Editing a nanobody against a Nonomuraea solani anti-anti-sigma factor

The surface this nanobody covers on the anti-anti-sigma factor from Nonomuraea solani consists of a strand near the N-terminus, the loops at either end of it and a neighbouring helix. All structures and binding outcomes described here are computed, and none is measured.

Target sequence: MYGRHPPLTDVTLVPHPLGLKVTGEIDYANRHVLAGALDQALQTGKQDLRLDLSGLTFIDVAGMRVIVAGAGRLPQGRRLILAPVSPQARRLLTLTGWRHASGLHMP

Starting nanobody sequence: QVQLVESGGGLVQAGGSLRLSCAASGRPVSSYHMGWFRQAQGKEREFVATILRRSGTTYYTNSVKGRFTISRDDATNTVYLQMNSLKPEDTAIYYCAAQYSDTDDVTFSSSGWDYWGQGTQVTVSS

Computed backbone of the complex, before any changes:
């Protein structure tokens, strides 16, 4: 059994303003939760979608790809706004070249 | 504290329908975001549907949209999941859950839900 205090991962839909808040770690075990929450948020309204990653302590490349793919599914004129972004998430977006991906906005 | 008991699971052929019930006691279902999760063998427990405490707004995981309907009956303190056009991929243990919240914010991670039922098995044969 690894660790006495496994990290808690939460993906919360926030309707006003429309967005998601992610806390904890995103990896193989819970990446699908993030994907499902993004799908739900994308279908909930027509406004820009805010993604609060301030509580995100870790995300792997495949997890970030889920976010980038979600942004790419937005219709023209609608953005996925990453604010705030942890330093780890910002570094990963830079290293992958995804910080300028279609539909993605990093203020 | 709220106690939750699911019922209505069983074996059903693909294309069939099933209605799950979640009887609550101790506290009104109207005090919580109410939801359904499911766990297939060898997989993590996953979000299926929720009905929000305040607004009554419903959310569904993408794979069940148009086929499943969550509803709440405050008079009988019961939450339902109507499952239509069932597929073998819907085979799982289905859990009723409750999440306290003062707002319409809702967590889709199972770790964010405070109270759980024992689960009811749904098996969809091809």
């Amino acid at each position: 059994m690894y660790g006495r205090h496994p990290p808690l991962t939460d993906v919360t839909l926030v309707p006003h303003p429309l967005g998601l808040k992610v806390t904890g770690e995103i990896d193989y075990a819970n990446r699908h939760v993030l994907a499902g929450a993004l799908d739900q948020a994308l279908q909930t309204g027509k406004q820009d979608l805010r993604l609060d990653l301030s509580g995100l302590t870790f995300i792997d490349v495949a997890g970030m790809r889920v976010i980038v793919a979600g942004a790419g599914r937005l219709p023209q004129g609608r953005r996925l706004i990453l604010a705030p972004v942890s330093p780890q998430a910002r570094r990963l977006l830079t290293l992958t070249g995804w910080r300028h991906a279609s539909g993605l906005h990093m203020p | 504290q709220v106690q939750l008991v699911e019922s209505g699971g069983g074996l059903v052929q693909a294309g069939g329908s099933l209605r799950l019930s979640c009887a609550a006691s101790g506290r009104p279902v109207s005090s919580y975001h109410m939801g359904w999760f499911r766990q297939a063998q060898g997989k993590e427990r996953e979000f299926v549907a929720t009905i929000l405490r305040r607004s009554g707004t419903t959310y569904y995981t993408n794979s069940v949209k148009g086929r499943f309907t969550i509803s709440r009956d405050d008079a009988t303190n019961t939450v339902y999941l109507q499952m239509n056009s069932l597929k073998p991929e819907d085979t799982a243990i289905y859990y009723c859950a409750a999440q306290y919240s003062d707002t319409d914010d809702v967590t889709f991670s199972s770790s964010g839900w405070d109270y759980w039922g024992q689960g009811t098995q749904v098996t969809v044969s091809s």

Numbering runs sequentially along each chain, without an antibody scheme. At the start, the binder's CDR3 lies along the target strand, with Val106 and Phe108 forming backbone hydrogen bonds to target Leu13 and Val11. Binder Tyr59, in CDR2, rests against both strand and helix, while framework residues Tyr60, Asn62 and Lys65 hydrogen-bond to the helix. Each step edits the best binder so far, called the reference.

Problem 1. Is the Tyr59Lys/Asp104Ser/Thr107Glu variant predicted to be the better binder here?

Solution. No, it is predicted to be far worse. In the reference, Tyr59 lies against target Leu13 and Gln40, Asp104 against target Pro15, and Thr107 against target Asp10. The variant has no reliable placement, so its contacts are unknown. Glutamate may repel target Asp10, but no single edit can be blamed.

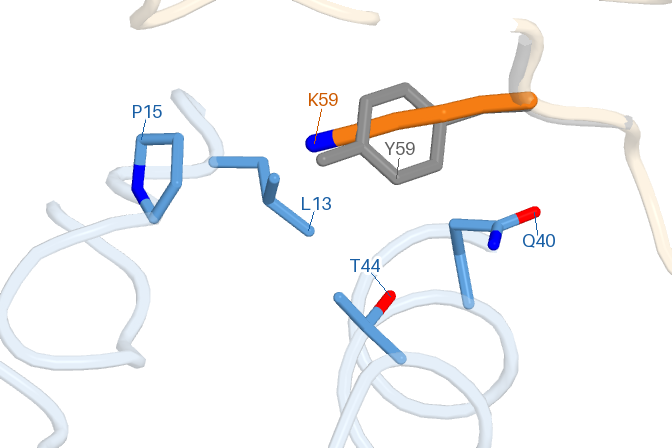
Tyr59Lys overlaid on the reference pose near target Leu13, Pro15, Gln40 and Thr44, with the old side chain gray, the new one orange and target residues blue. The close-ups each come from a single predicted structure, whose polar contacts are dashed; the discussion ignores those that don't recur across predictions.

Problem 2. Thr107Ser: keep or toss, binding-wise?

Solution. Keep; predicted binding improves greatly, and this becomes the reference. Threonine presses against target Asp10 and hydrogen-bonds to target Thr12, whereas serine bonds to Asp10 itself. Shedding the methyl group may free the hydroxyl to reach the carboxylate. The gain comes despite lost hydrogen bonds from binder Ser109 to target Thr9 and from binder Ser111 to target Asp10.

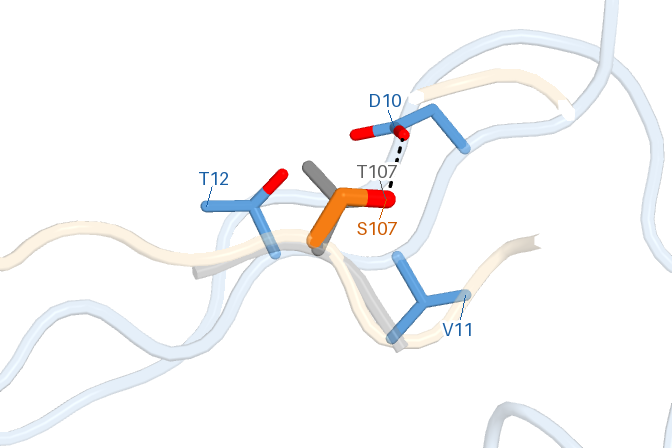
Thr107Ser beside target Asp10, Val11 and Thr12.

Problem 3. Is the Asp104Glu variant a poorer binder than the reference?

Solution. No, it is predicted to be about equivalent, and the reference stays. Both acidic side chains rest on Pro15, in the target loop just past the strand, which suggests room for the extra methylene.

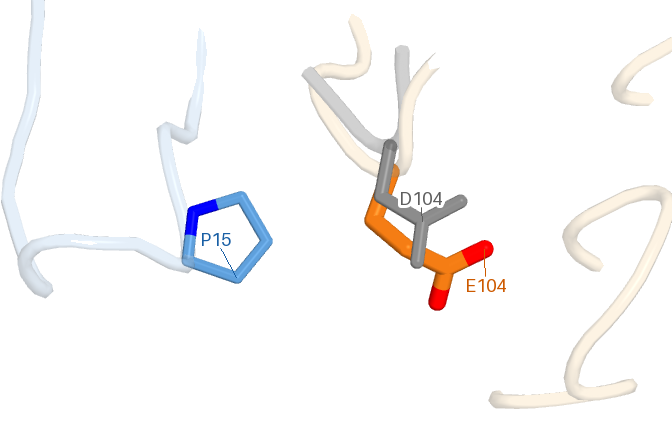
Asp104Glu beside target Pro15.

Problem 4. Is Tyr59Phe/Val106Leu/Ser107Arg predicted to bind better?

Solution. No, it is predicted to bind far worse. Phe59 keeps target Leu13 but trades target Gln40 for Thr44, Leu106 retains the backbone bond, and Arg107 forms a salt bridge with target Asp10. Binder Ser109 shifts its bonding from target Val11 to Asp10, and binder Ser111 loses its bond to target Thr9. Those lost links to the target backbone may outweigh the new charge pair.

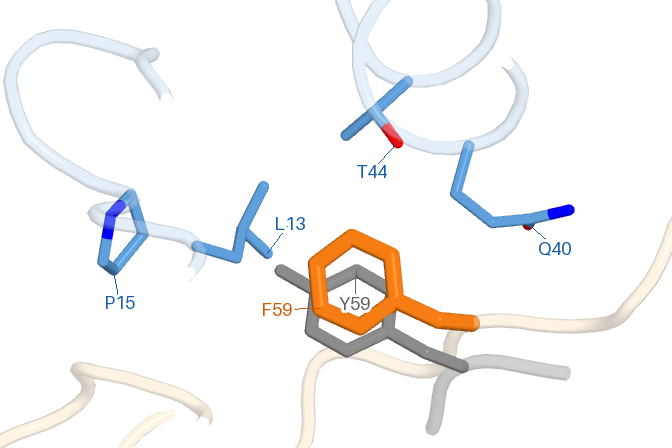
Tyr59Phe among target Leu13, Pro15, Gln40 and Thr44.

Problem 5. Asp104Val: keep or toss?

Solution. Toss; predicted binding worsens sharply. Valine still meets target Pro15, and binder Val106 gains contact with target Leu13, while binder Ser111 loses target Leu8. Since glutamate is tolerated, position 104 may prefer an acidic or polar group to a hydrophobic one.

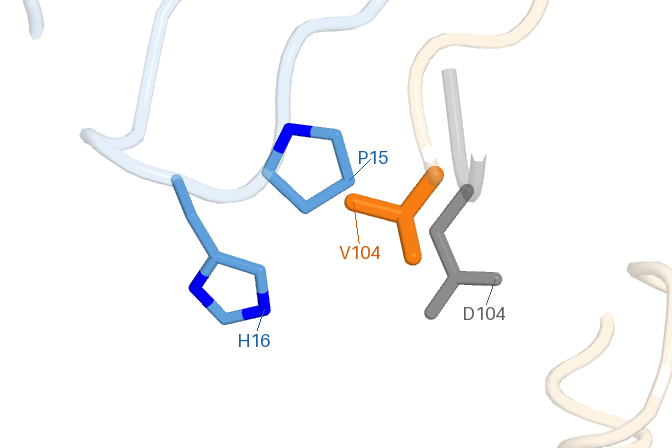
Asp104Val near target Pro15 and His16.

Problem 6. Is Asp105Leu/Ser107His/Ser109Tyr a poorer binder than the reference?

Solution. Yes, it is predicted to be much poorer, with no dependable bound arrangement. In the reference, Asp105 lies on target Val14, and the two serines bond to target Asp10 and the Val11 backbone. Rings may be too bulky so close to the strand, though the edits are not separated.

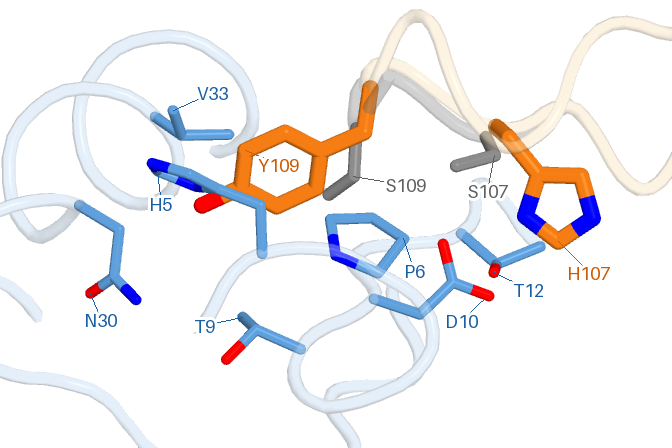
Ser109Tyr and Ser107His near target Thr9, Asp10, Thr12 and Val33.

Problem 7. Is Asp104Phe/Val106Thr/Ser109Leu expected to be the better binder?

Solution. No, it is expected to be far worse, and its position on the target is uncertain. The original residues touch target Pro15 and bond to the backbone at target Leu13 and Val11. Leucine lacks the hydroxyl Ser109 uses for that last bond, which is one possible cost among three edits.

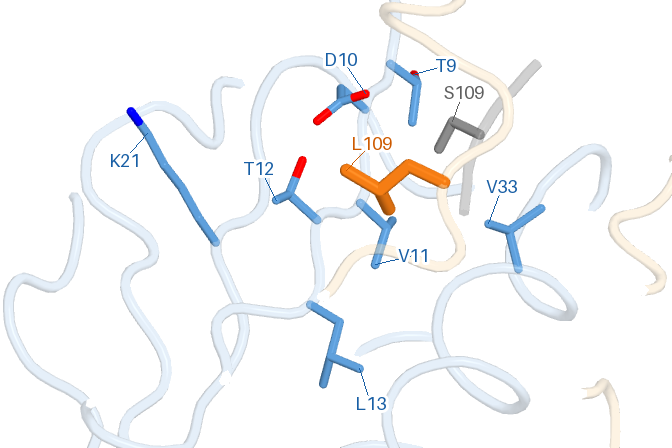
Ser109Leu overlaid on the reference pose near target Thr9, Asp10, Val11 and Val33.

Problem 8. Asp104Phe alone: keep or toss?

Solution. Toss; computed binding falls steeply. The ring reaches target His16 as well as the original partner, Pro15, so wider contact is no guarantee of improvement. As with valine, losing the acidic group is a plausible cause.

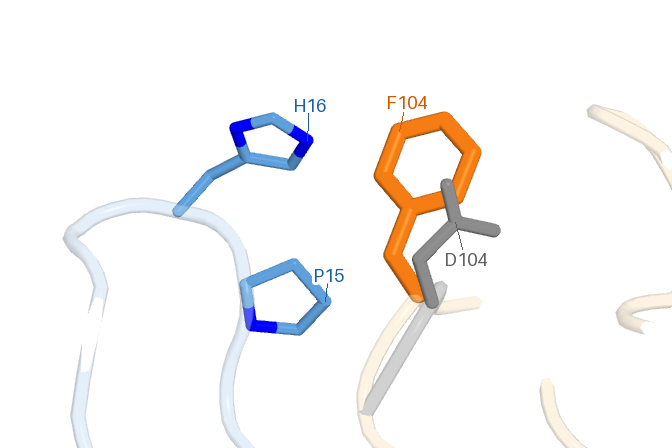
Asp104Phe beside target Pro15 and His16.

Problem 9. Does Asp105Ser/Ser111Gln/Gly112Leu bind more poorly than the reference?

Solution. Yes, far more poorly in the prediction, which yields no trustworthy complex. Before the edits, Asp105 contacts target Val14, Ser111 touches target Leu8 and bonds to the Thr9 backbone, and Gly112 just grazes target Asp10. Larger residues may crowd this end of CDR3.

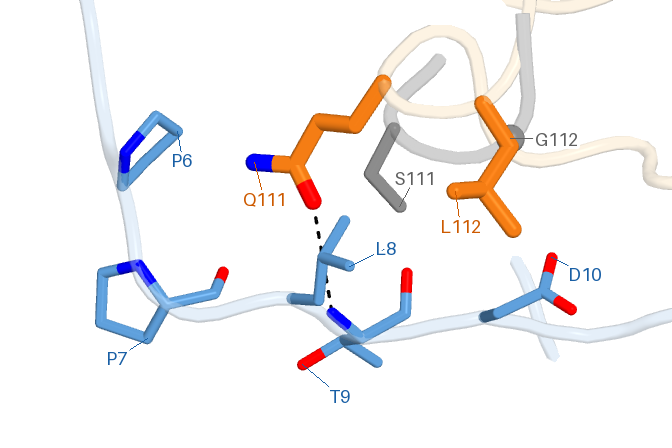
Ser111Gln and Gly112Leu along target Pro6, Pro7, Leu8, Thr9 and Asp10.

Problem 10. Is the Ser109Gly variant predicted to be the better binder?

Solution. No, it is predicted to be worse. Serine rests on target Asp10 and hydrogen-bonds to the backbone of target Val11. Glycine instead bonds through its own backbone to Asp10, and binder Glu44 gains contact with target His32. These apparently fail to make up for the missing hydroxyl, and glycine may also loosen the loop.

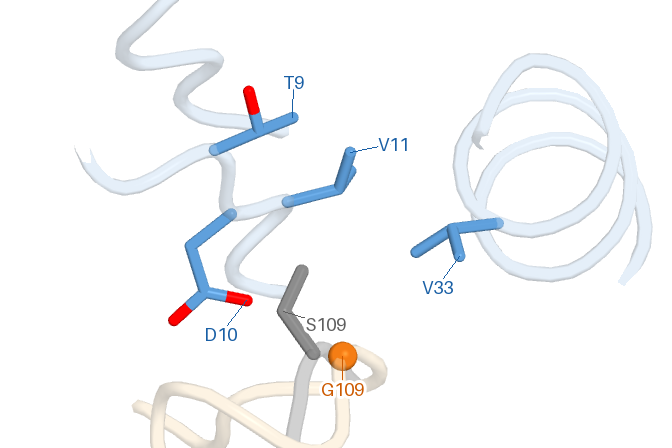
Ser109Gly near target Thr9, Asp10, Val11 and Val33.

Problem 11. Pro28Ser/Ser107Thr/Ser109Gly: keep or toss?

Solution. Toss; predicted binding is much worse. Position 28, in CDR1, has no lasting target contact with either residue. Thr107 returns its hydrogen bond from target Asp10 to Thr12, Gly109 only brushes target Val33, and binder Ser111 loses target Leu8. Steps 2 and 10 suggest that both serine replacements contribute.

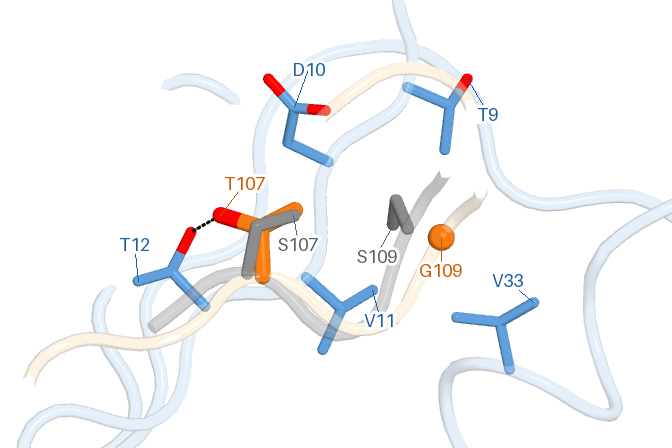
Ser107Thr and Ser109Gly near target Asp10, Val11, Thr12 and Val33.

Problem 12. Is Asp104Glu/Phe108Trp/Ser110Ala a poorer binder than the reference?

Solution. No, it is predicted to be better, and all three edits enter the reference. Trp108 keeps the backbone bond to target Val11 and the contacts with target Ala37 and Gln40, while exchanging Leu13 on the target strand for Gly36 on the helix. Glu104 stays on target Pro15, position 110 makes no steady contact before or after, and binder Tyr60 loses its bond to target Gln40. The broad indole may suit the space over the helix glycine, but its effect is not isolated.

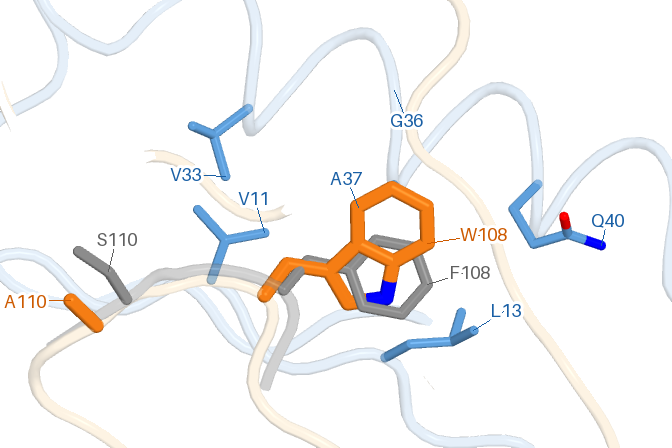
Phe108Trp and Ser110Ala with target Val11, Leu13, Gly36, Ala37 and Gln40.

Problem 13. Is Tyr59Thr predicted to improve on the reference?

Solution. No, it is predicted to be far worse and cannot be placed with confidence. Tyrosine spans target Leu13 and Gln40. Threonine keeps a hydroxyl but is probably too short to bridge strand and helix.

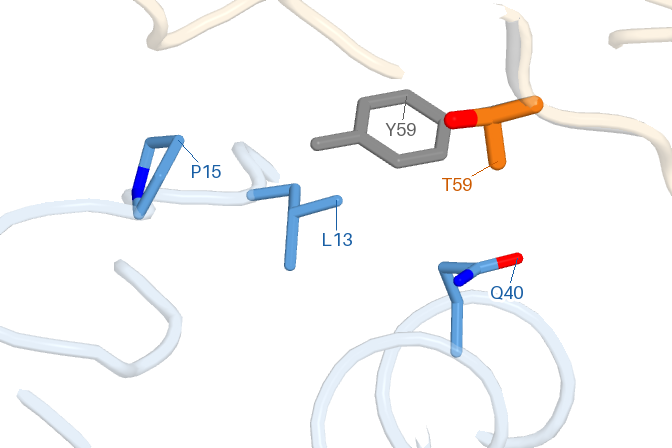
Tyr59Thr overlaid on the reference pose near target Leu13, Pro15 and Gln40.

Problem 14. Tyr59Lys alone: keep or toss?

Solution. Toss; predicted binding drops heavily, and no reliable pose emerges. Lysine has length, but offers a flexible, charged chain where a flat ring covers target Leu13 and Gln40. This edit may therefore account for part of the loss in step 1.

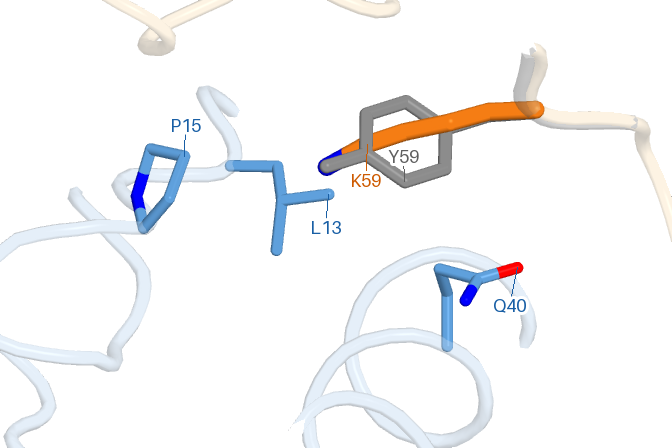
Tyr59Lys overlaid on the reference pose near target Leu13, Pro15 and Gln40.

Problem 15. Is Glu104Asp/Trp108Phe/Ser109Gly a poorer binder than the reference?

Solution. Yes, it is predicted to be much poorer. Asp104 keeps target Pro15, Phe108 trades target Gly36 for Leu13, and Gly109 bonds to target Asp10 in place of Val11. Binder Tyr60 and Asn62 regain hydrogen bonds to the helix, but these seem not to offset losing the indole and hydroxyl together.

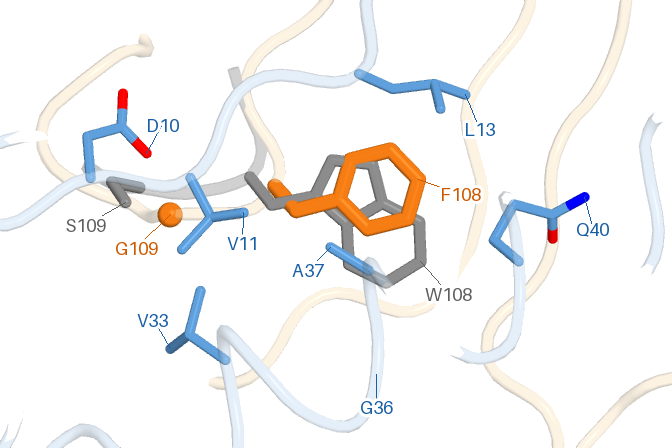
Trp108Phe and Ser109Gly with target Asp10, Val11, Leu13, Gly36 and Gln40.

Problem 16. Is Tyr59Leu/Asp105Ser/Ser109Asp expected to bind better?

Solution. No, it is expected to bind far worse, and its contacts cannot be read reliably. The edits replace the ring on target Leu13 and Gln40, the acid on target Val14 and the hydroxyl bonded to target Val11. Asp109 could also repel target Asp10, though each edit's share is unknown.

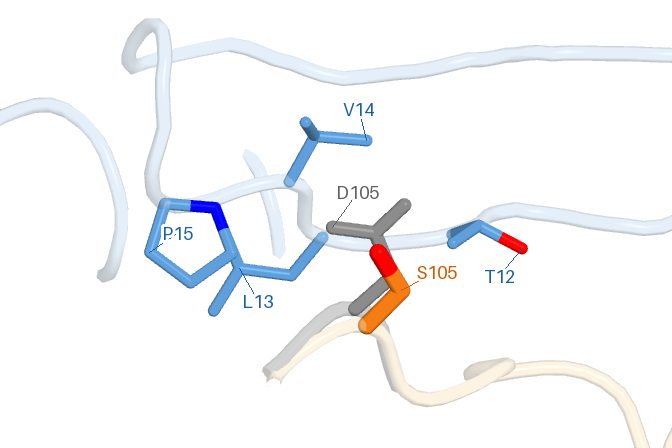
Asp105Ser overlaid on the reference pose near target Thr12, Leu13, Val14 and Pro15.

Problem 17. Tyr59Asp/Asp105Leu/Ser107Ala: keep or toss?

Solution. Toss; modelled binding is far worse, with no convincing placement. Alanine cannot make the Ser107 side-chain bond to target Asp10, and aspartate is probably a poor substitute for a ring beside target Leu13. The effect of Leu105, at the site facing target Val14, cannot be separated from these.

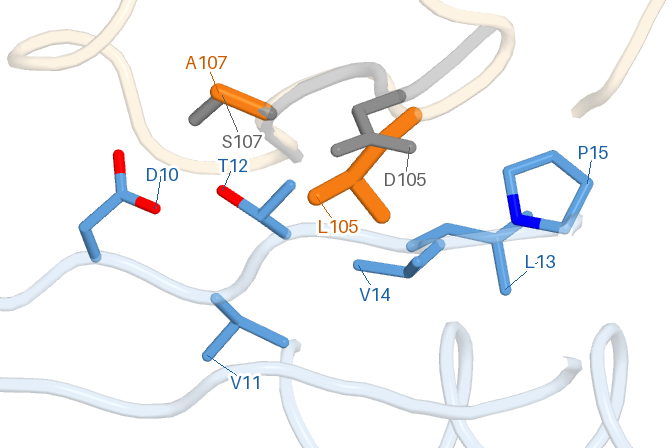
Asp105Leu and Ser107Ala overlaid on the reference pose along target Asp10 through Pro15.

Problem 18. Is Asp105Glu/Trp108Phe/Ser109Gly a poorer binder than the reference?

Solution. Yes, it is predicted to be far poorer. Glu105 keeps target Val14 and adds a salt bridge to target Lys21, and the binder framework gains contacts with the helix. However, Phe108 gives up target Gly36 and Gly109 lacks the bond to target Val11. The same pair appears in step 15, making it the likelier cause.

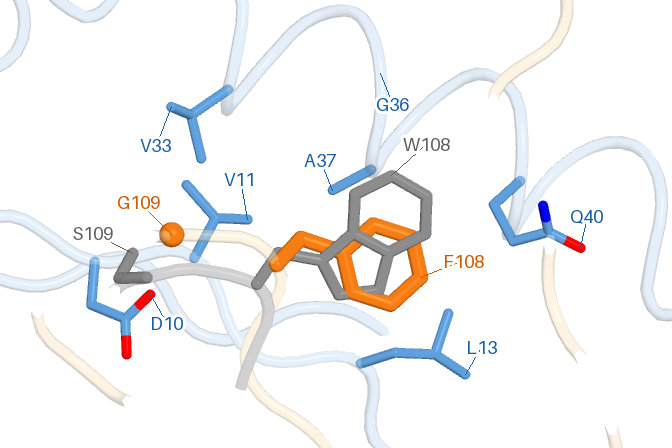
Trp108Phe and Ser109Gly near target Asp10, Val11, Gly36, Ala37 and Gln40.

The best design overall comes from step 12. It carries Asp104Glu/Thr107Ser/Phe108Trp/Ser110Ala and is predicted to bind far better than the start, with a confidently modelled interface.

Final sequence: QVQLVESGGGLVQAGGSLRLSCAASGRPVSSYHMGWFRQAQGKEREFVATILRRSGTTYYTNSVKGRFTISRDDATNTVYLQMNSLKPEDTAIYYCAAQYSDTEDVSWSASGWDYWGQGTQVTVSS

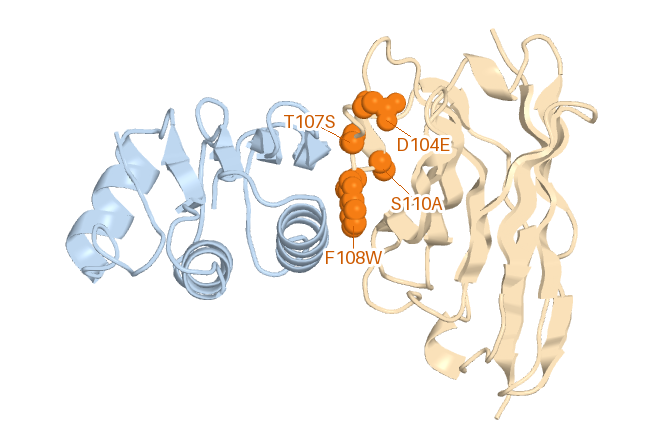
The whole final complex, with the target pale blue, the binder pale orange and side chains that differ from the start as orange spheres.

For this target, the predictions favor a CDR3 that pairs with the strand through the backbone of binder positions 106 and 108, supported by small hydroxyl side chains. Ser107, the clearest single gain, bonds to target Asp10, while Ser109 and Ser111 bond to the target backbone at Val11 and Thr9. They also favor two aromatic residues facing the helix: Tyr59 across target Leu13 and Gln40, and probably tryptophan at 108, over target Gly36, Ala37 and Gln40. Either acid suits binder position 104 beside target Pro15. Binder Asp105 on target Val14 and a hydrogen bond from binder Glu46 to target His32 complete the interface, though neither is tested alone.

The predictions argue against valine or phenylalanine at binder position 104, threonine or lysine at 59, threonine at 107 and glycine at 109. Bulky replacements for the three contacting serines also fare badly, although they appear only alongside other edits. An added salt bridge does not rescue either variant that also gives up serine bonds to the target backbone.